# Mutating an antibody Fv against the exodeoxyribonuclease 7 small subunit

The target was the exodeoxyribonuclease 7 small subunit of *Mycobacterium avium*.

Target sequence: MANNKKDEQAAAATPISRLGYEACRDELIEVVRQLEQGGLDLDASLNLWERGEQLAKRCEEHLAGARKRIEDALAAGEADDD

Starting Fv, numbered sequentially along each chain: VH: EVQLVQSGAEVKKPGESLKISCKGSGYNFTAYYIGWVRQMPGKGLEWMGIISPALSFARYSPSFQGQVTISADKSITTAYLQWSSLKASDTAMYYCARAFENVYLDYWGQGTLVTVSS VL: DIVMTQTPLSSPVTLGQPASISCRSSQSLEDVFGEILLSWLQQRPGQPPRLLIYDVSNRASGVPDRFSGSGAGTDFTLKISRVEAEDVGVYYCMQVLEYPHTFGGGTKVEIK

Backbone model:
Amino acid sequence: MANNKKDEQAAAATPISRLGYEACRDELIEVVRQLEQGGLDLDASLNLWERGEQLAKRCEEHLAGARKRIEDALAAGEADDD
Amino acid sequence: EVQLVQSGAEVKKPGESLKISCKGSGYNFTAYYIGWVRQMPGKGLEWMGIISPALSFARYSPSFQGQVTISADKSITTAYLQWSSLKASDTAMYYCARAFENVYLDYWGQGTLVTVSS
Amino acid sequence: DIVMTQTPLSSPVTLGQPASISCRSSQSLEDVFGEILLSWLQQRPGQPPRLLIYDVSNRASGVPDRFSGSGAGTDFTLKISRVEAEDVGVYYCMQVLEYPHTFGGGTKVEIK
Repeated sequence: MANNKKDEQAAAATPISRLGYEACRDELIEVVRQLEQGGLDLDASLNLWERGEQLAKRCEEHLAGARKRIEDALAAGEADDD
Repeated sequence: EVQLVQSGAEVKKPGESLKISCKGSGYNFTAYYIGWVRQMPGKGLEWMGIISPALSFARYSPSFQGQVTISADKSITTAYLQWSSLKASDTAMYYCARAFENVYLDYWGQGTLVTVSS
Repeated sequence: DIVMTQTPLSSPVTLGQPASISCRSSQSLEDVFGEILLSWLQQRPGQPPRLLIYDVSNRASGVPDRFSGSGAGTDFTLKISRVEAEDVGVYYCMQVLEYPHTFGGGTKVEIK
């Protein structure tokens, strides 16, 4: 019954897309805490888990972006070497 | 049509409690964060904090941490801003706003004027 | 906290003439993806604020193309190519890179 809520909400935007790393991390911690508390029905648990997946992915994207910035800086230093 | 309708103006005395509301309609309420912004008379805008209604998880500017409570009831698509003990310096216009991409305040409520005087 | 500084404080402009509003941040607003998280708001007299521009230069829905944003690093500009009577109000820049989100002090645009 609650399938494809993302498809139905596609025009509503991606709710996590501009959050910074620390904001995503802290909200991910809260999602985990609520899942560990229990007492949610199936639909609520799935929605919460899906939000956690989005937050985790955004955290990984932040870390990858930071790594790329470091890699680019190292490559620029190597290009200056003879 | 996206709308944020705030509760009416309030006249209060110092030390009284207050809870003002912001009801969202015309969109999927839990898909967007709600921010709260203060505007003191004749002054600029101040970001007070933001809430994820889906998580009931709020964040506060350091200037407002411990001074107000931000909450939401997603079953009635409503966010709240609450004081346990008002001060005269809380006299201001308070806006709620929907956060596009969780950060940009794209749709704003009409504002709630709070006047705190002895 | 990131400090946002706007100039001028007031910009009286003749109808049909351009206006230019400056905003400076105390640090870069660029995230690790290369996106610059700066927005502009308009507050007409007696009204709530309205989003005009996000990500430096993207106009929000329903915003006329006479509004344009530009900038890089810590220096940002909002331009109104031909000021109309309805453009009277206070304009704010706002950074959304990190919490707390912060606003500039505002620039009042008024018709001479």

All structures and outcomes were computational predictions, not laboratory measurements.

## Round 1

The heavy-chain Tyr32Pro/Leu55Arg variant was expected to bind far more weakly than the starting design, the first template. Tyr32 had made no steady contact, whereas Leu55 in CDR-H2 had packed against target Glu27 and Val31. No reliable complex emerged, leaving lost packing or a proline-distorted CDR-H1 as possible causes.

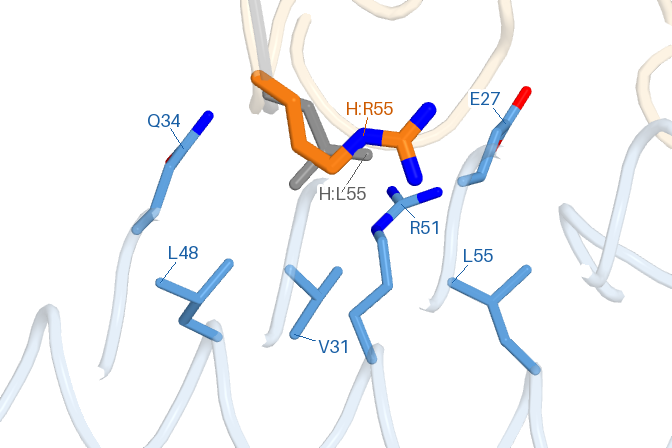
Heavy-chain Leu55Arg overlaid on the template's pose near target Glu27 and Val31, with the old side chain gray, the new orange and target residues blue. The close-ups each come from a single predicted structure, whose polar contacts are dashed; only those that persist from model to model count as bonds in the text.

## Round 2

Set against the template, heavy-chain Ala54Phe/Phe57Tyr was a stronger predicted binder and replaced it. In CDR-H2, Phe54 reached target Asn47, Leu48 and Arg51, where alanine had lacked steady contact. Tyr57 stayed against target Glu27 and Glu30 but left Asp26. The added aromatic packing plausibly helped, although neither mutation was tested alone.

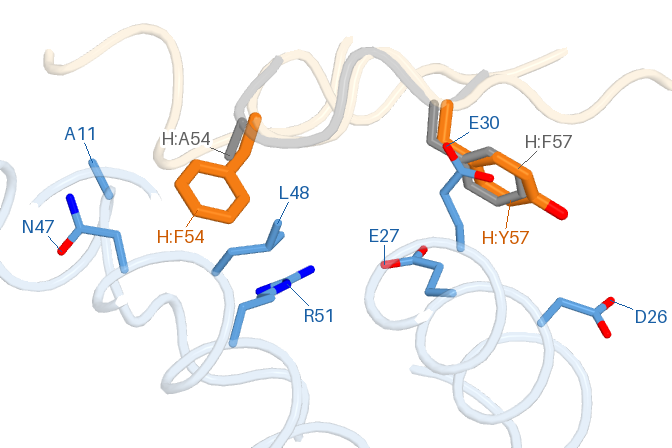
Heavy-chain Ala54Phe/Phe57Tyr with target Glu27, Glu30, Asn47, Leu48 and Arg51.

## Round 3

Following heavy-chain Asn102Asp, the modelled complex was about equally stable, and the template stood. This CDR-H3 residue still rested on target Leu19 and traded a hydrogen bond to the Pro15 backbone for one to Ser17, apparently an even exchange.

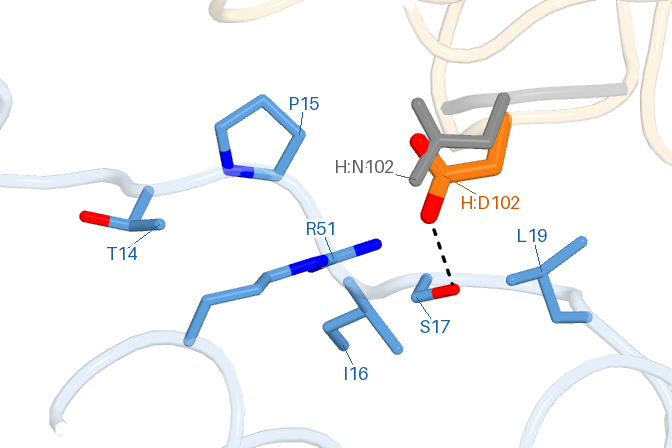
Heavy-chain Asn102Asp with target Pro15, Ser17 and Leu19.

## Round 4

Heavy-chain Val103Glu with light-chain Asp55Gln was expected to weaken binding. Both original residues had engaged target Arg18, valine by packing and aspartate by a salt bridge. Both contacts vanished and the pose shifted, suggesting that this arginine helped anchor the antibody.

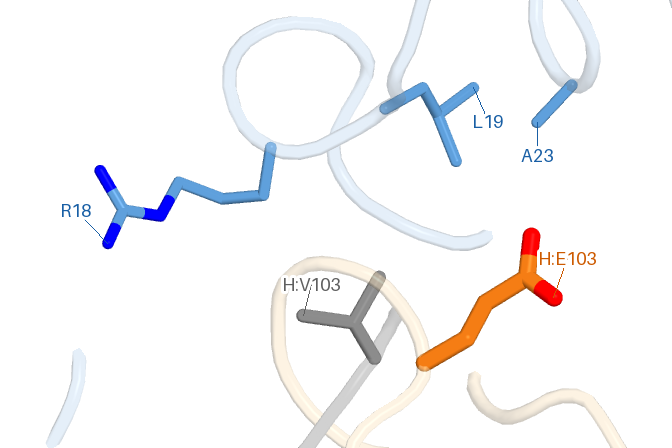
Heavy-chain Val103Glu with target Arg18, Leu19 and Ala23.

## Round 5

Heavy-chain Thr30Val/Tyr57Asn was a weaker predicted binder than the template. Position 30 in CDR-H1 only grazed the target in either form. Asn57 kept contact with target Glu30 but lost Glu27, perhaps because a small amide could not span both as the ring had.

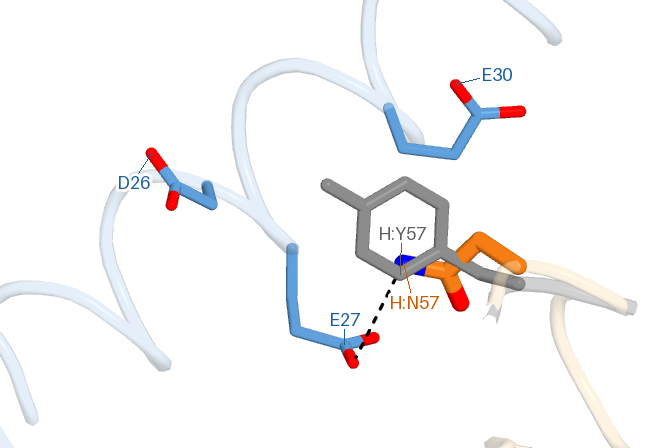
Heavy-chain Tyr57Asn with target Asp26, Glu27 and Glu30.

## Round 6

After heavy-chain Asn28Phe/Ala31Tyr, the computed complex was less stable. These previously peripheral CDR-H1 positions now lay against target Asp7, Ala11 and Pro15. However, heavy-chain Tyr33, Phe54 and Tyr57 lost contacts with target Arg51, Asn47 and Glu27, respectively, so bulk at the edge may have disturbed the centre.

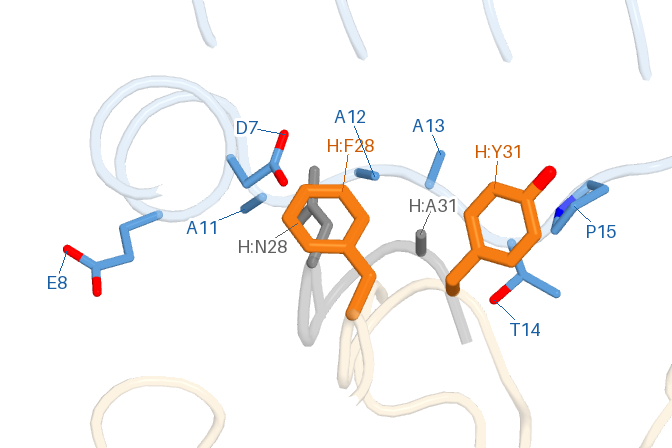
Heavy-chain Asn28Phe/Ala31Tyr with target Asp7, Ala11 and Pro15.

## Round 7

The heavy-chain Ala31Asp/Tyr57Lys variant was predicted to bind more weakly than the template. Asp31 lost alanine's glancing contact with target Thr14, and Lys57 met target Glu30 but no longer Glu27. The lysine formed no salt bridge, suggesting that opposite charge was a poor substitute for ring packing.

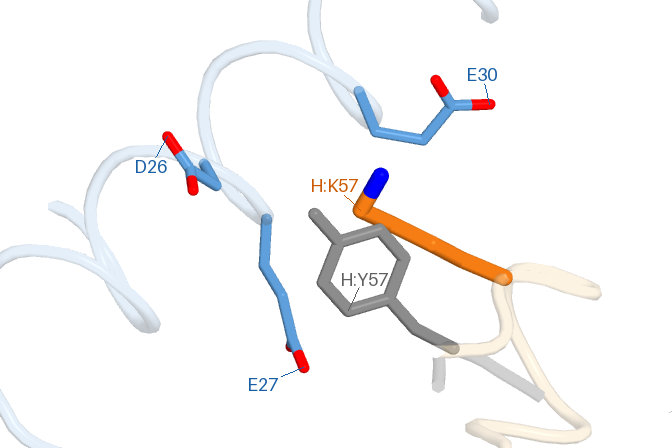
Heavy-chain Tyr57Lys with target Asp26, Glu27 and Glu30.

## Round 8

Compared with the template, heavy-chain Tyr33Lys was a far weaker predicted binder. The CDR-H1 tyrosine had packed against target Leu19 and Glu27 and hydrogen-bonded to Glu27 and Arg51. The variant could not be placed reliably. A hydroxyl can partner both an acid and a base, whereas lysine would probably repel the arginine.

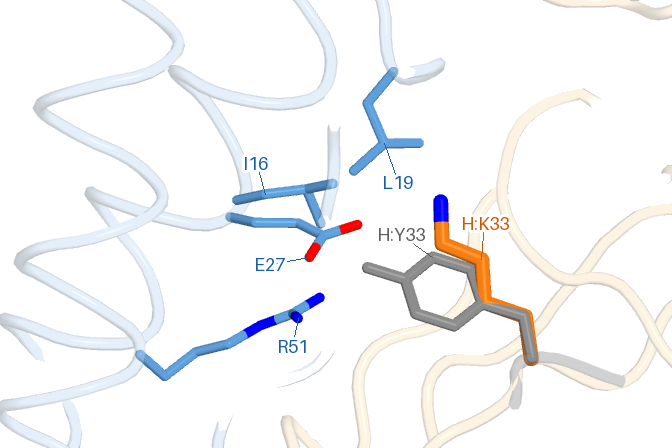
Heavy-chain Tyr33Lys overlaid on the template's pose near target Leu19, Glu27 and Arg51.

## Round 9

Following heavy-chain Tyr33Trp with light-chain Val32Asn, the modelled complex was less stable. Tryptophan preserved the packing but, lacking a hydroxyl, lost the hydrogen bonds to target Glu27 and Arg51. In CDR-L1, Asn32 exchanged packing against target His62 and Ala66 for hydrogen bonds to His62 and Arg69. Either mutation could have been responsible.

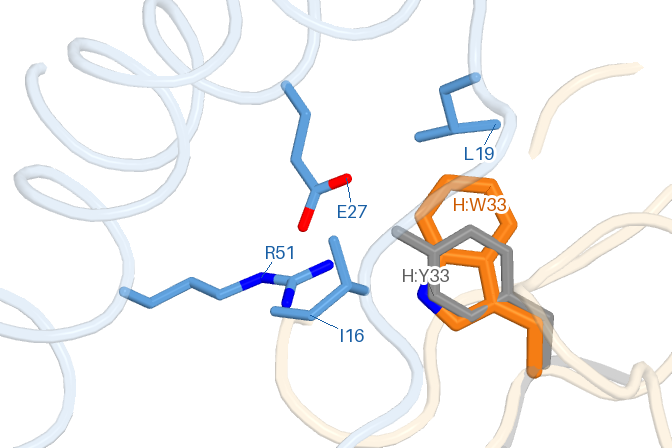
Heavy-chain Tyr33Trp with target Leu19, Glu27 and Arg51.

## Round 10

Heavy-chain Leu55Glu with light-chain Glu35Asp was expected to weaken binding greatly. No dependable pose was found. Replacing leucine may have put a repelling charge beside target Glu27, while shortening Glu35 in CDR-L1 may have broken the salt bridge to target Arg18 that it had gained in round 2.

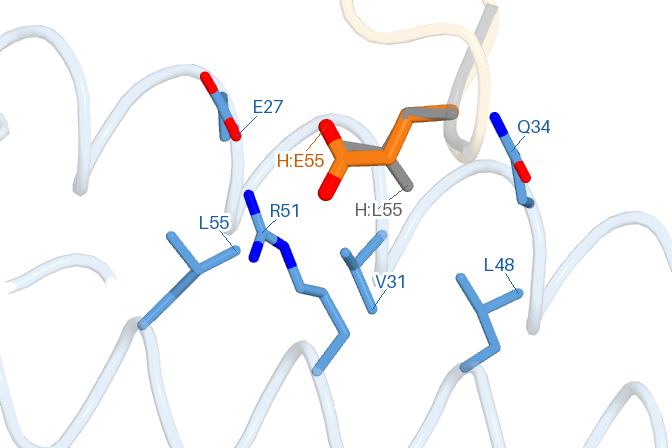
Heavy-chain Leu55Glu overlaid on the template's pose near target Glu27 and Val31.

## Round 11

Against the template, heavy-chain Leu55Ile/Tyr57Arg was a far weaker predicted binder. The original pair had covered target Glu27, Glu30 and Val31, and the variant's placement was uncertain. Isoleucine retained hydrophobicity, so its different branching, the loss of the nearby ring, or both may have mattered.

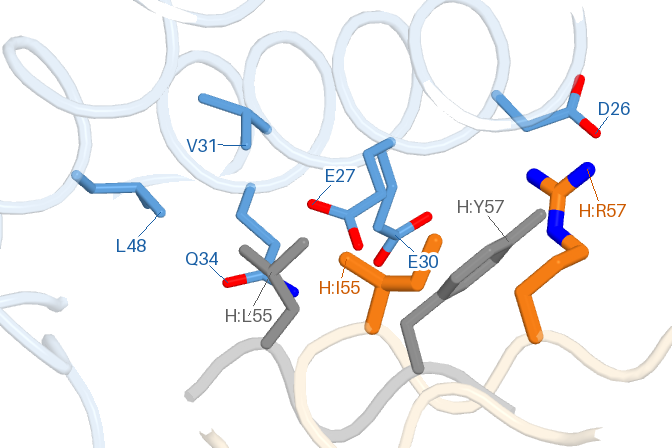
Heavy-chain Leu55Ile/Tyr57Arg with target Glu27, Glu30 and Val31.

## Round 12

With heavy-chain Asn102Pro and light-chain Glu35Trp, the predicted complex was more stable, and this variant became the template. Pro102 gave up the hydrogen bond to target Pro15 but packed against Ile16 as well as Leu19. Trp35 lay against target Arg18 in place of a salt bridge, and heavy-chain Glu101 gained a hydrogen bond to target Ser17. Together, the mutations suggested that this target loop welcomed nonpolar packing.

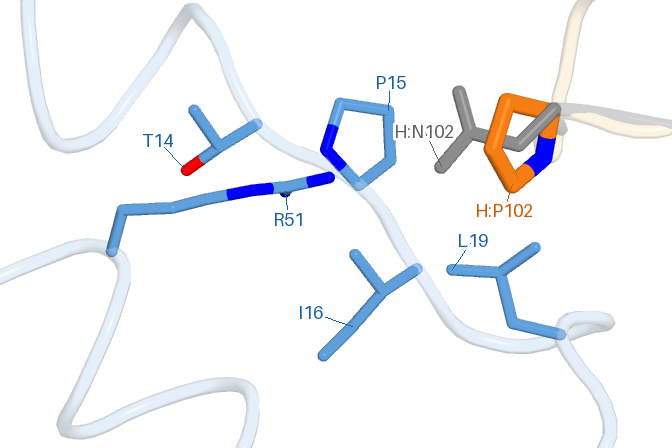
Heavy-chain Asn102Pro with target Pro15, Ile16 and Leu19.

## Round 13

The light-chain Phe33Tyr variant was expected to bind far more weakly than the template. This CDR-L1 ring still lay against target Arg58 and Glu61, but exchanged packing against His62 for hydrogen bonds to the Glu61 and His62 backbone. Heavy-chain Glu101 meanwhile lost hydrogen bonds to target Ser17 and Arg18. Accommodating the hydroxyl may have strained the interface, although the contacts did not clearly explain so large an effect.

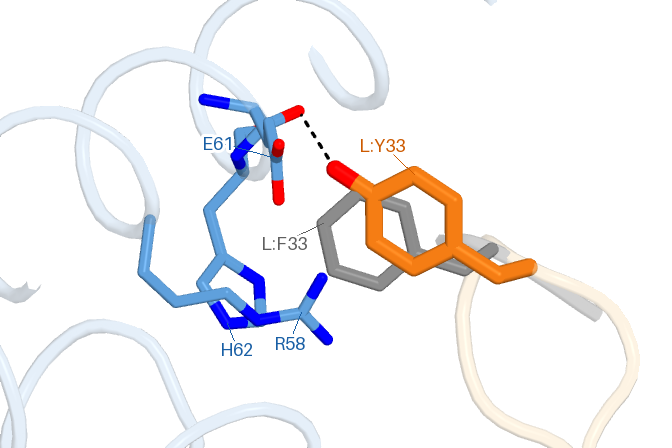
Light-chain Phe33Tyr with target Arg58, Glu61 and His62.

## Round 14

Heavy-chain Ser52Phe was a stronger predicted binder than the template and was carried forward. The CDR-H2 serine had only brushed target Glu27, whereas phenylalanine packed against Thr14 and Arg51, probably filling unused space. Heavy-chain Asn28 and Thr30 also gained contacts with target Asp7 and Ala11, respectively.

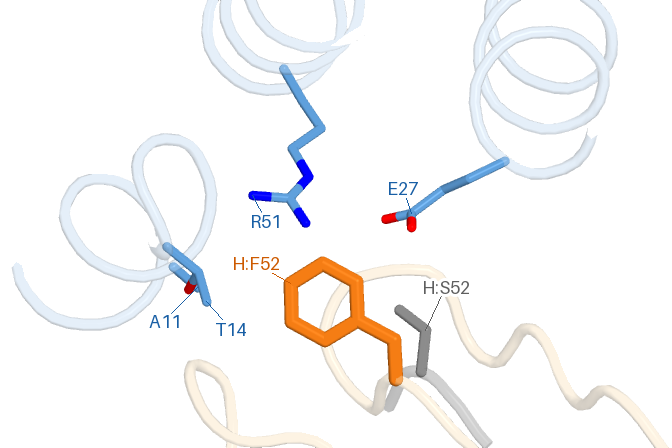
Heavy-chain Ser52Phe with target Thr14, Glu27 and Arg51.

## Round 15

Following heavy-chain Phe52Gln/Tyr57Lys, the computed complex was far less stable. The rings had covered target Thr14, Arg51, Asp26, Glu27 and Glu30, but their flexible, polar replacements merely skimmed the surface. The newly gained contacts with target Asp7 and Ala11 also disappeared, consistent with a broad loss of packing.

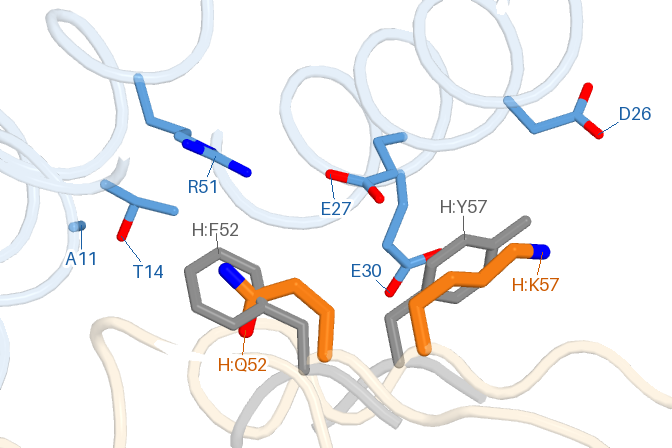
Heavy-chain Phe52Gln/Tyr57Lys with target Thr14, Asp26, Glu27, Glu30 and Arg51.

## Round 16

Heavy-chain Leu55Gln with light-chain Asp55Trp was predicted to weaken binding sharply. No trustworthy complex was obtained. The pair put a polar group where leucine had met target Val31 and removed the CDR-L2 charge that had paired with target Arg18, either of which could have been costly.

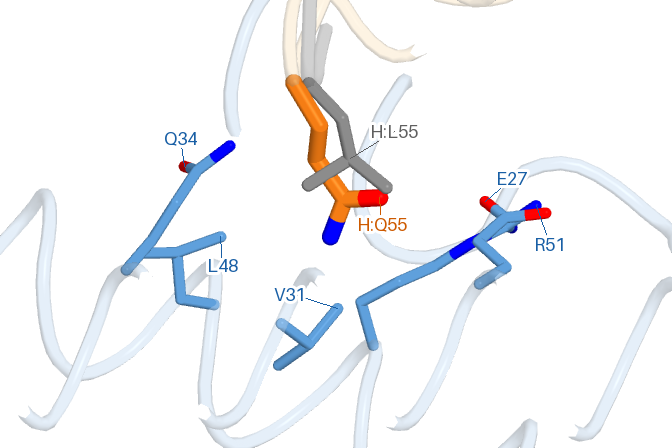
Heavy-chain Leu55Gln overlaid on the template's pose near target Glu27 and Val31.

## Round 17

Relative to the template, heavy-chain Tyr33Arg/Phe52Asn was a far weaker predicted binder. Arg33 formed a salt bridge with target Glu27 but brought positive charge close to Arg51, formerly the tyrosine's partner. Asn52 hydrogen-bonded to target Thr14 and Glu27 but lost the packing against Arg51. Repulsion and lost aromatic surface probably outweighed the new polar contacts.

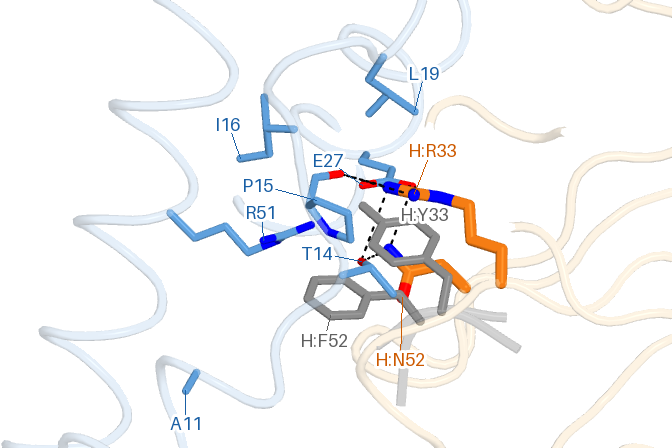
Heavy-chain Tyr33Arg/Phe52Asn with target Thr14, Glu27 and Arg51.

## Round 18

After heavy-chain Phe54Val/Leu55Arg, the modelled complex was far less stable. In the template, Phe54 had contacted target Glu8, Ala11 and Ala12 as well as Asn47, Leu48 and Arg51. The variant's pose was unresolved, but valine was probably too short to bridge these helices, and arginine ill suited to leucine's site.

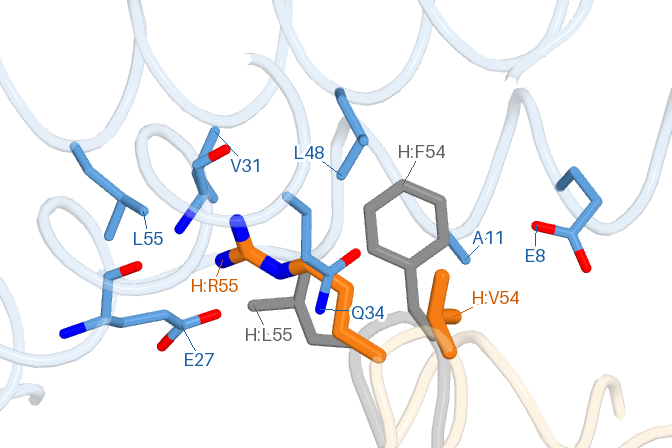
Heavy-chain Phe54Val/Leu55Arg overlaid on the template's pose near target Ala11, Val31 and Leu48.

## Final design and target preferences

The best design came from round 14 and was predicted to bind far more strongly than the starting Fv. It carried heavy-chain Ser52Phe/Ala54Phe/Phe57Tyr/Asn102Pro and light-chain Glu35Trp.

Final sequence: VH: EVQLVQSGAEVKKPGESLKISCKGSGYNFTAYYIGWVRQMPGKGLEWMGIIFPFLSYARYSPSFQGQVTISADKSITTAYLQWSSLKASDTAMYYCARAFEPVYLDYWGQGTLVTVSS VL: DIVMTQTPLSSPVTLGQPASISCRSSQSLEDVFGWILLSWLQQRPGQPPRLLIYDVSNRASGVPDRFSGSGAGTDFTLKISRVEAEDVGVYYCMQVLEYPHTFGGGTKVEIK

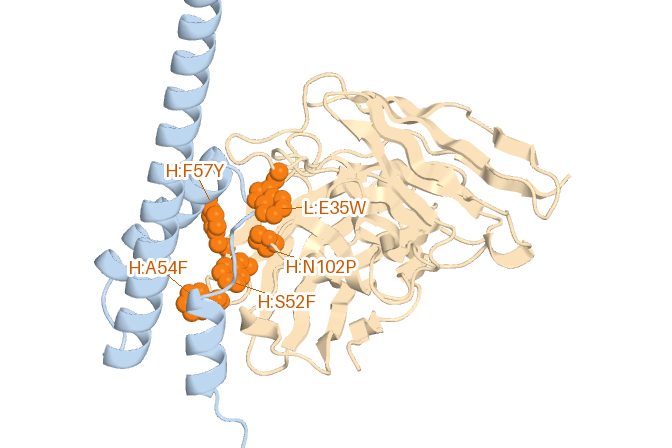
The final complex, with the target pale blue, the binder pale orange and side chains differing from the start as orange spheres.

The predictions favored aromatic rings at heavy-chain positions 52, against target Thr14 and Arg51; 54, between the helices bearing target Ala11 and Leu48; and 57, across target Asp26, Glu27 and Glu30. Of these, only Phe52 showed its benefit in isolation. They also favored keeping heavy-chain Tyr33, whose hydroxyl linked target Glu27 and Arg51, and heavy-chain Leu55. Every variant replacing that leucine fared far worse, although each carried a second mutation.

Around target Ile16 to Leu19, the preferred arrangement combined packing from heavy-chain Pro102 and Val103 and light-chain Trp35 with salt bridges to target Arg18 from heavy-chain Glu101 and light-chain Asp55. Nonpolar light-chain Val32 and Phe33 suited the helix around target His62.

The predictions disfavored variants that replaced the central rings with charged or small polar residues, enlarged heavy-chain positions 28 and 31 together, or added a hydroxyl to light-chain Phe33.